A tyrosine on a loop stands out in this binding site, accompanied by two phenylalanines, an isoleucine and several alanines that make a largely nonpolar surface. The target is the sulfur carrier subunit of molybdopterin synthase from Paenibacillus, and the binder is a nanobody.

Target sequence: MQLRIQLFAGLTEQIGASTIDVSITDRDTELTSAGLMRLLSQKYPQAASLLASSFVAVNQAYADQEQRIHEGDEIAVIPPVSGG

Starting nanobody: QVQLVESGGGSVQAGGSLRLSCAASGSISSIYEMGWFRQAPGKEREGVAALIIDIGFPYYANSVKGRFTVSLDNAKNTVYLQMNSLKPEDTALYYCAAAARSRKRPGWEGDFDYWGQGTQVTVSA

The predicted pose of the binder on its target:
């Protein structure tokens, strides 16, 4: 499964790209939003803390932890914005 | 301080459209996200659509995706919610909300700092 992921703000700085491509080769595992975030944290440990505070949007819909992810989905990972 | 004023609510038959407006005033330069929430009688308030202004990113509840569109007019500091293909289950009091000064948790599960008074949307079968 090939996924294209849009990154924003501090994630672009920590990962070094605004768009990344990720290949998922485990065909026995259902991929969820939470599963994707775990895989990204493992692949980009330099961004793990910020990824842990980020949310996922799938096809511009807010994705809870159990949201299923399929090839061809528009995926965005949005870190928290600043505040007090 | 930020003040939010909603308008555009009303009654419409199923399949119809409405456009809600939320005009922001006050210390608006600090607003980094604006969104729409709704609450039907006897139900919990739920997120509908939001726009992260800094990055121009809109996101939606699954129940409204493809039917509702959130947008921003920067010149007027106004966020719109275009609601198409309305259903009776969209009947609710719709609130505009803004995040400005508080650190917000991801998405609309976090707290928004400022809220409008709400505008009623009623969709009849």
């Amino acid at each position: 499964m090939q996924l294209r992921i849009q990154l924003f703000a501090g994630l672009t700085e920590q990962i070094g790209a605004s768009t990344i491509d990720v290949s998922i080769t485990d065909r026995d595992t259902e991929l969820t939003s939470a599963g994707l975030m775990r895989l990204l944290s493992q692949k980009y440990p330099q961004a793990a803390s910020l990824l842990a505070s980020s949310f996922v949007a799938v096809n511009q819909a807010y994705a809870d932890q159990e949201q299923r992810i399929h090839e061809g989905d528009e995926i965005a990972v949005i870190p928290p914005v600043s505040g007090g | 301080q930020v003040q939010l004023v909603e308008s555009g609510g009303g009654s419409v038959q199923a399949g119809g459209s409405l456009r809600l407006s939320c005009a922001a005033s006050g210390s608006i330069s600090s607003i980094y996200e604006m969104g729409w929430f709704r609450q039907a009688p006897g139900k919990e308030r739920e997120g509908v659509a939001a726009l992260i202004i800094d990055i121009g990113f809109p996101y939606y509840a699954n129940s409204v995706k493809g039917r509702f569109t959130v947008s921003l007019d920067n010149a007027k500091n106004t966020v719109y919610l275009q609601m198409n293909s309305l259903k009776p289950e969209d009947t609710a009091l719709y609130y505009c909300a803004a995040a400005a000064r508080s650190r917000k948790r991801p998405g609309w599960e976090g707290d928004f700092d400022y809220w409008g008074q709400g505008t009623q949307v009623t969709v009849s079968a």

Numbering is sequential along each chain, with no antibody scheme applied. All structures and changes in binding here come from computation, not experiment.

## Round 1

Problem. The starting nanobody is the current lead. Its CDR2 residue Phe57 rests on the target's Phe8, Ala57, Ala76 and Ile78. What does F57M do?

Solution. Predicted affinity falls sharply, and the complex cannot be modelled reliably. Flexible methionine probably cannot cover the small alanines as a flat ring does.

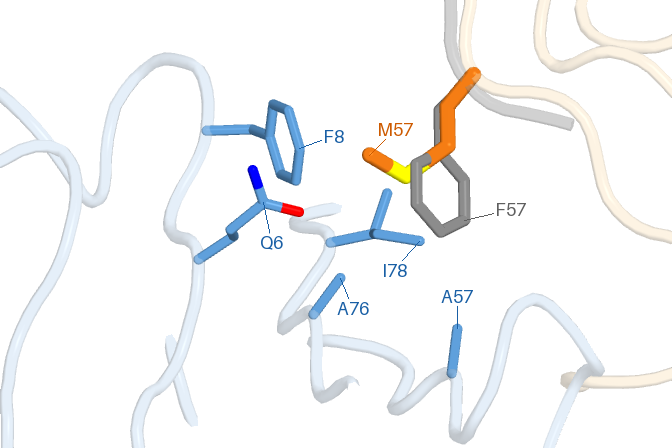
F57M is shown with the old side chain gray, the new one orange, and target residues including Phe8, Ala57, Ala76 and Ile78 blue. Dashes in these pictures mark polar contacts in a single prediction; only those that persist from model to model count as bonds in the text.

## Round 2

Problem. F57V replaces the same ring, while G107R replaces a CDR3 glycine that grazes target Phe55 and Tyr62. How does the pair rank?

Solution. It ranks far lower, with no dependable placement. Valine may be too short for the patch, or arginine too bulky for the loop, but their effects cannot be separated.

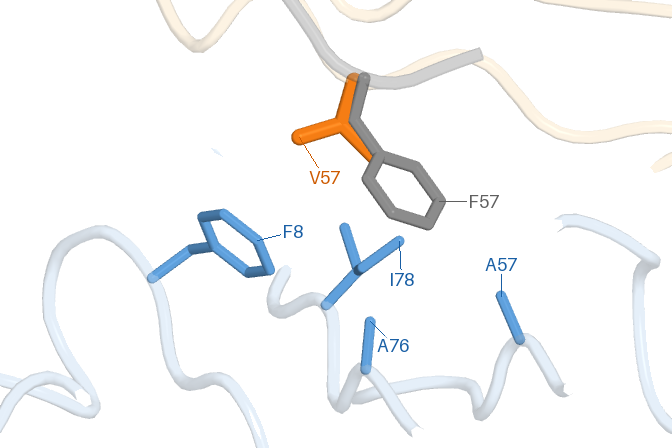
F57V appears beside target Phe8, Ala57, Ala76 and Ile78.

## Round 3

Problem. Pro106 in CDR3 lies against target Phe55. What follows from P106F?

Solution. A predicted loss follows, and the binding geometry becomes uncertain. Compact, rigid proline may hold the loop in a shape that phenylalanine cannot.

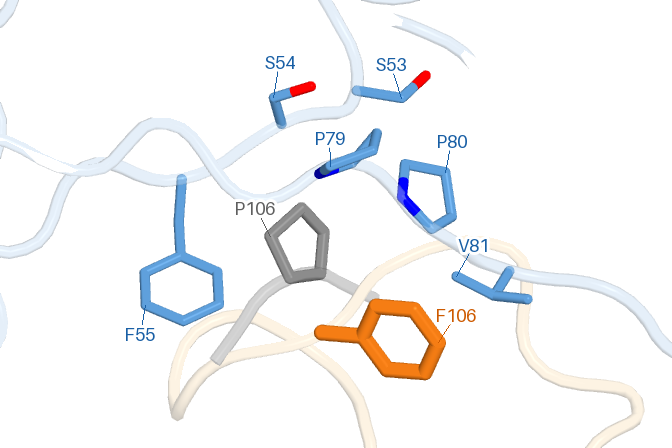
P106F is drawn with target residues including Phe55, Pro79 and Pro80.

## Round 4

Problem. F57Y adds a hydroxyl to the ring covering target Phe8, Ala57, Ala76 and Ile78. Does it matter?

Solution. The design ranks higher and becomes the current lead. Tyrosine touches the same residues, so the contacts do not explain the gain. It plausibly preserves the aromatic fit while giving the patch's rim a polar group.

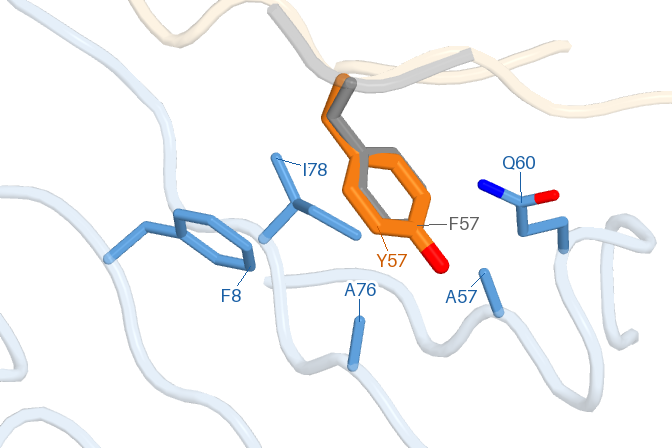
F57Y is shown among target Phe8, Ala57, Gln60, Ala76 and Ile78.

## Round 5

Problem. In CDR3, Ser102 has no lasting target contact, and Gly107 skims target Phe55 and Tyr62. How do S102D and G107P fare together?

Solution. They rank worse. Asp102 brushes target Pro80, Val81 and Gly84, and Pro107 presses on target Phe55 and Tyr62. However, binder Tyr60 and Glu109 lose hydrogen bonds to that tyrosine, and binder Pro106 leaves target Pro80, which may outweigh the new packing.

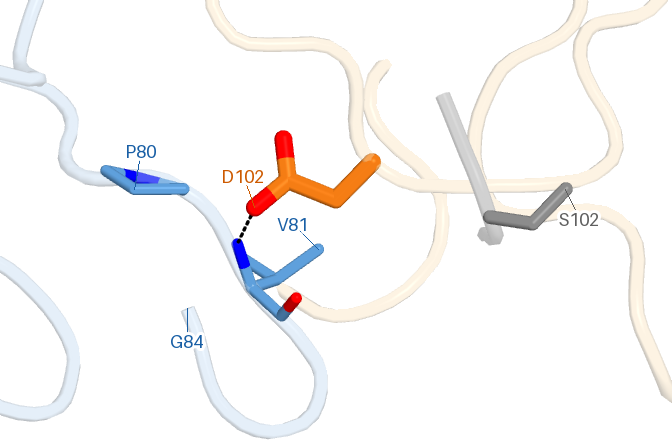
S102D is shown near target Pro80, Val81 and Gly84, with the old binder overlaid on the new pose.

## Round 6

Problem. What does G107P do alone, replacing the glycine beside target Phe55 and Tyr62?

Solution. Predicted affinity falls. The new proline meets both rings, but its neighbour Pro106 loses target Phe55 and Pro80. Glycine's backbone freedom probably helps seat that neighbour.

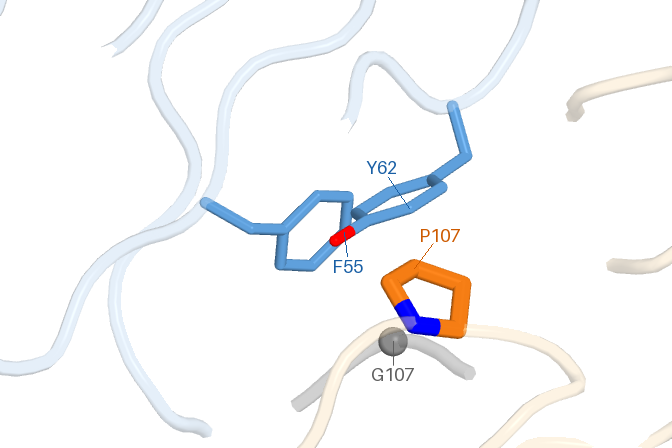
G107P appears next to target Phe55 and Tyr62.

## Round 7

Problem. And what of S102D alone, at a serine with no regular target partner?

Solution. The ranking is essentially unchanged, and the substitution is not kept. Aspartate finds no stable partner either, which likely explains the tolerance, although binder Ile52 loses contact with target Ile78.

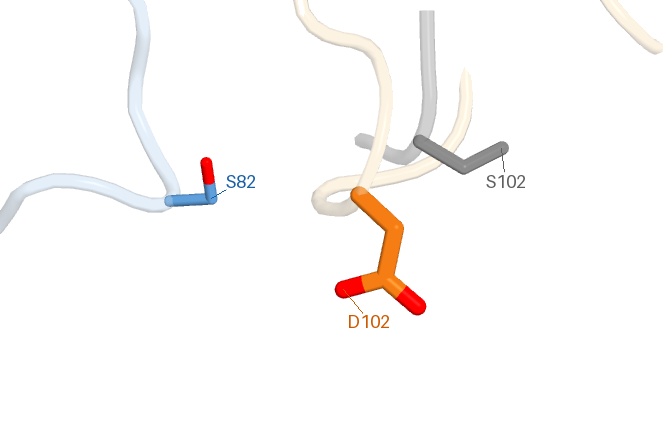
S102D is drawn with target Ser82.

## Round 8

Problem. In CDR2, Ile55 touches target Phe8 and Ile78, while Tyr59 touches target Phe55 and Tyr62. What comes of I55F with Y59N?

Solution. The pair ranks lower. The new phenylalanine adds target Ala9 and Pro79, while the asparagine trades target Phe55 for Ala61 and hydrogen-bonds to Tyr62's backbone. The nanobody moves, gaining some CDR3 contacts but losing others, along with its Tyr60 backbone bond to target Tyr62. Neither substitution can be blamed alone.

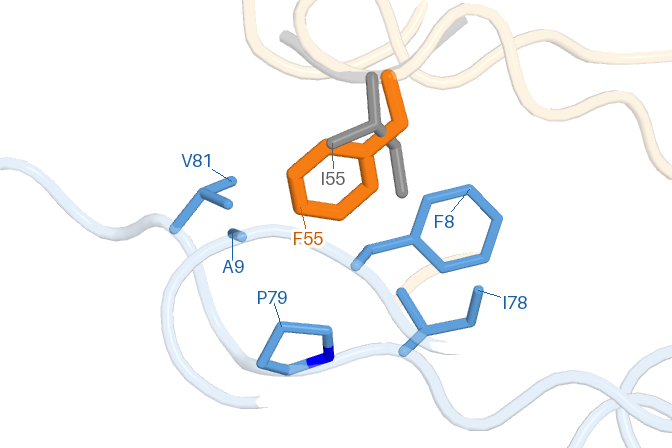
I55F is shown with target Phe8, Ala9, Ile78, Pro79 and Val81.

## Round 9

Problem. Arg105 in CDR3 only brushes target Ala52 and Ser54. What happens when R105E reverses its charge?

Solution. The result is a predicted loss. Glutamate makes no persistent contact. Arginine's reach or charge may help in this orientation, but such faint contacts explain little.

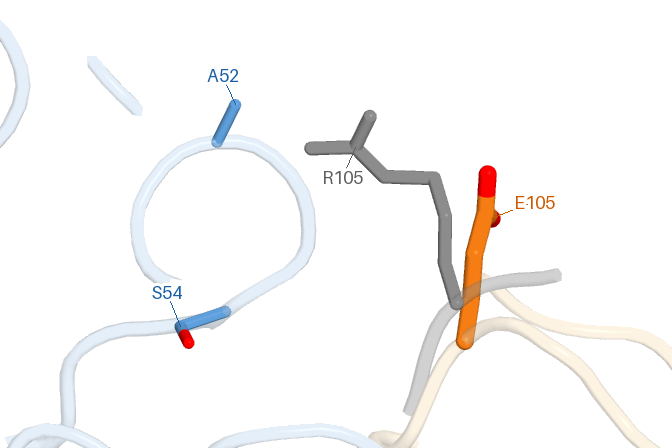
R105E appears near target Ala52 and Ser54.

## Round 10

Problem. Binder Pro58 grazes target Gln60, and binder Tyr59 leans on target Phe55 and Tyr62. Where does P58S with Y59Q rank?

Solution. It ranks better and becomes the current lead. Ser58 still grazes target Gln60, and Gln59 keeps only target Tyr62. The nanobody resettles, bringing its Tyr57 and Pro106 onto target Tyr62 and its Arg105 onto target Phe55. These contacts apparently outweigh the lost packing of binder Ile52 and the bond from binder Tyr60 to target Tyr62.

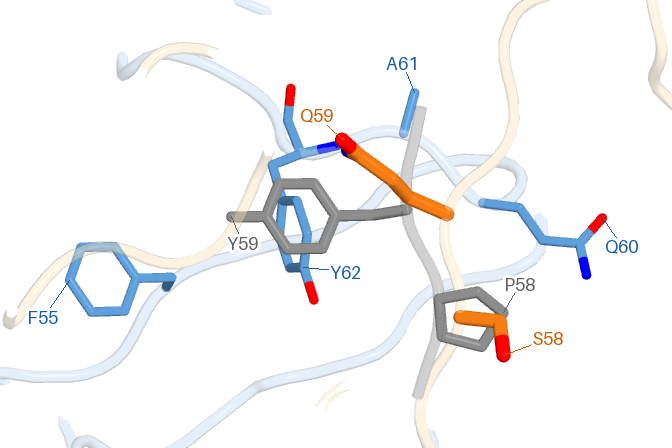
Y59Q and P58S are shown with target Phe55, Gln60, Ala61 and Tyr62.

## Round 11

Problem. Binder Arg105 now rests on target Phe55, while binder Ser102 remains free. What do S102D and R105E do together?

Solution. Predicted affinity falls, although Glu105 still reaches target Phe55 and Asp102 stays unengaged. Since S102D was neutral earlier, R105E is the likelier cause, perhaps because an aromatic face prefers a positive neighbour.

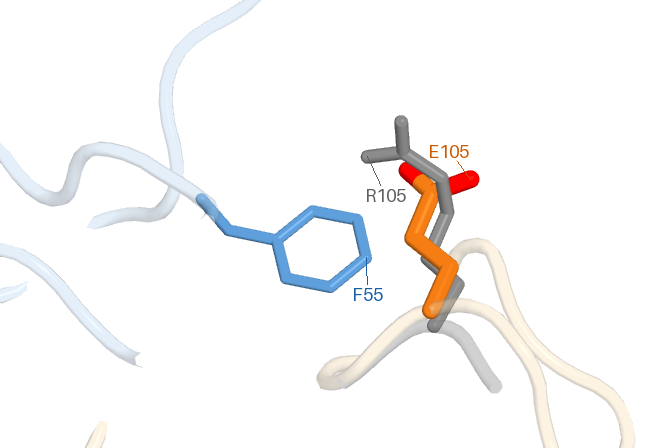
R105E is drawn beside target Phe55.

## Round 12

Problem. Ile52 in CDR2 lightly touches target Tyr62 and Ile78, and binder Arg105 lies on target Phe55. How does I52W with R105I fare?

Solution. It ranks far worse, and no trustworthy arrangement emerges. Tryptophan may crowd the interface, and isoleucine lacks arginine's reach and charge. Either could be responsible.

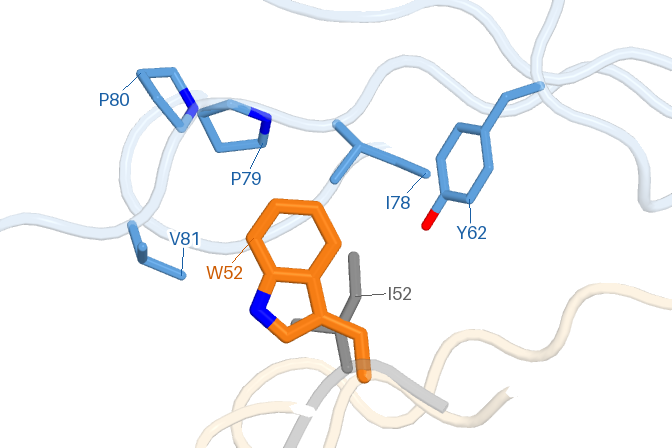
I52W appears with target Tyr62, Ile78, Pro79, Pro80 and Val81.

## Round 13

Problem. Binder Ser58 skims target Gln60. What does restoring proline through S58P do?

Solution. The ranking holds about level, and the current lead keeps serine. Proline makes the same faint contact. This suggests that Y59Q supplied the predicted gain in round 10.

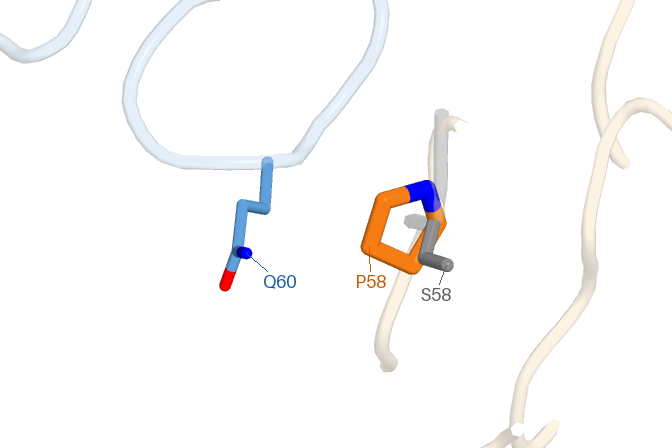
S58P is shown next to target Gln60.

## Round 14

Problem. In the current lead, neither Ser102 nor Trp108 of CDR3 touches the target consistently. What results from S102D with W108K?

Solution. The predicted loss is large, leaving no reliable model of the complex. The earlier tolerance of S102D points toward W108K. Direct contacts offer no explanation, but tryptophan may brace CDR3 itself.

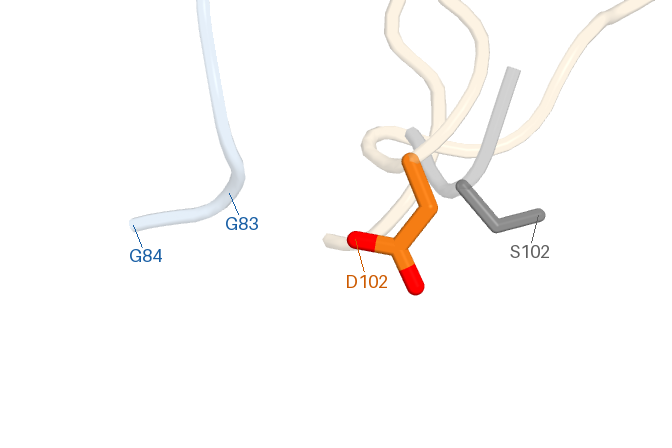
S102D is drawn with target Gly83 and Gly84.

## Round 15

Problem. Binder Gln59 contacts target Tyr62, and binder Arg105 contacts target Phe55. How do the shorter side chains of Q59A and R105V compare?

Solution. They rank far lower. Both keep their partners, and target Tyr62 gains binder Glu33 and Ala50 while losing binder Tyr57. Smaller side chains probably cover less of the target's rings, though each one's share is unknown.

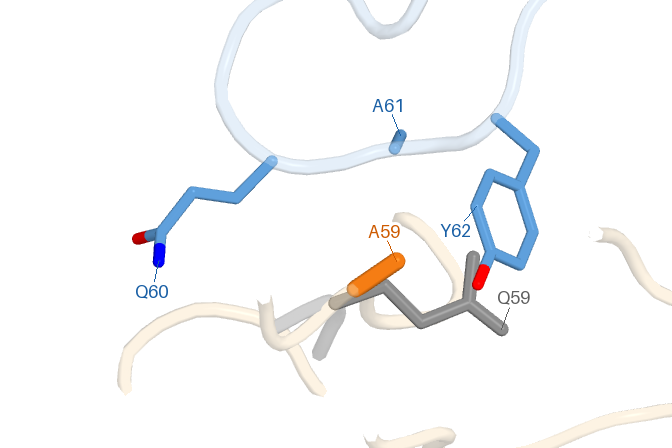
Q59A appears beside target Gln60, Ala61 and Tyr62.

## Round 16

Problem. S58Q changes the serine grazing target Gln60, and Q59L changes the glutamine against target Tyr62. What is the effect?

Solution. Predicted affinity rises, making this the current lead. Gln58 stays peripheral, whereas Leu59 spans target Phe55, Ala61 and Tyr62. As the nanobody repositions, its Tyr32 meets target Pro80 and hydrogen-bonds to the backbone of Pro79, and its Glu33 bonds to target Tyr62. Binder Tyr57 leaves target Tyr62, and binder Arg105 leaves target Phe55. Leucine's nonpolar fit is a plausible reason, but it is not tested apart from S58Q.

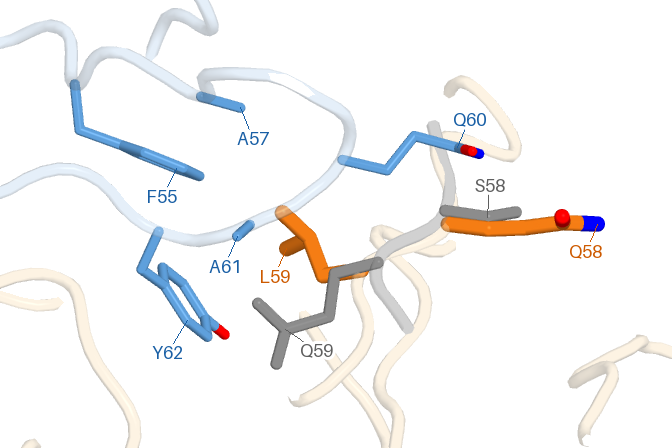
Q59L and S58Q are shown with target Phe55, Ala57, Gln60, Ala61 and Tyr62.

## Round 17

Problem. Tyr32 in CDR1 bonds to target Pro79 and lies along Pro80 and Val81, while binder Gly107 brushes target Tyr62. How does Y32V with G107P rank?

Solution. It ranks far worse. Val32 retains only target Val81, and Pro107 meets target Phe55. The nanobody moves, and its Glu33, Leu59 and Trp108 all lose target Tyr62. G107P was unfavorable alone, and removing the binder's tyrosine probably adds to the cost.

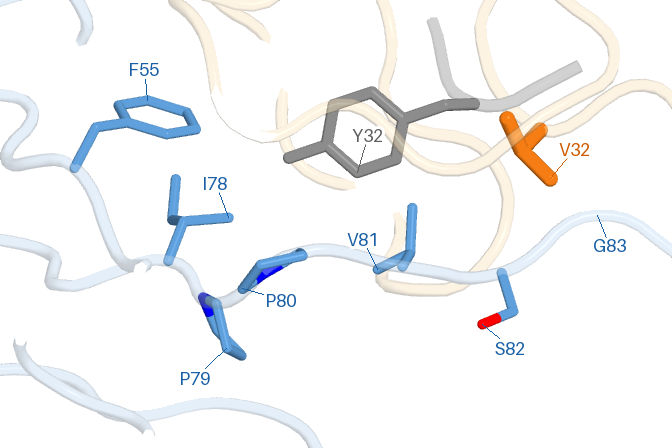
Y32V is drawn with target residues including Pro79, Pro80 and Val81.

## Round 18

Problem. Binder Arg105 now lacks a consistent target partner. What does R105E do here?

Solution. Predicted affinity stays about the same, and the current lead stands. Glutamate is likewise unengaged, suggesting that this position matters only when it reaches the target.

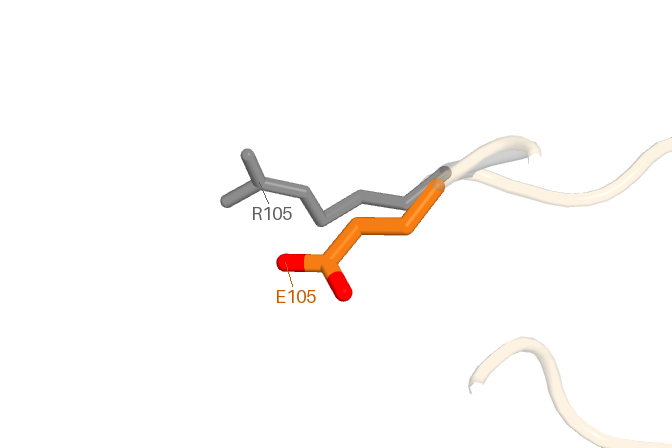
R105E is shown with no target residue near enough to draw.

## What the target wants

The best design overall comes from round 16 and carries F57Y, P58Q and Y59L relative to the start. It ranks far higher than the starting nanobody, with moderate confidence in its predicted interface.

Final nanobody: QVQLVESGGGSVQAGGSLRLSCAASGSISSIYEMGWFRQAPGKEREGVAALIIDIGYQLYANSVKGRFTVSLDNAKNTVYLQMNSLKPEDTALYYCAAAARSRKRPGWEGDFDYWGQGTQVTVSA

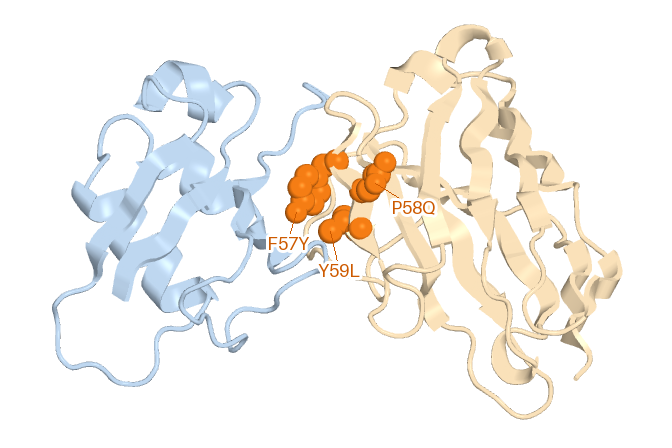
The final complex shows the target in pale blue, the binder in pale orange, and side chains that differ from the start as orange spheres.

The predictions favor an aromatic ring at binder position 57, preferably tyrosine, over target Phe8, Ala57, Ala76 and Ile78, with binder Ile52 and Ile55 alongside. At position 59, the best design fits leucine against target Phe55, Ala61 and Tyr62, while position 58 appears tolerant.

Around this nonpolar core, the modelled interface uses hydrogen bonds: binder Tyr32 and Lys65 reach the backbones of target Pro79 and Asn59, binder Tyr60 pairs backbones with target Gln60, and binder Glu33 and Arg103 engage target Tyr62.

In CDR3, the predictions favor keeping Pro106, a flexible Gly107 and probably Trp108. They disfavor removing the ring at position 57, or placing glutamate at 105 when that position touches the target. Bulk at 52 and small side chains at 32 or 59 also look risky, though that evidence comes only from paired substitutions.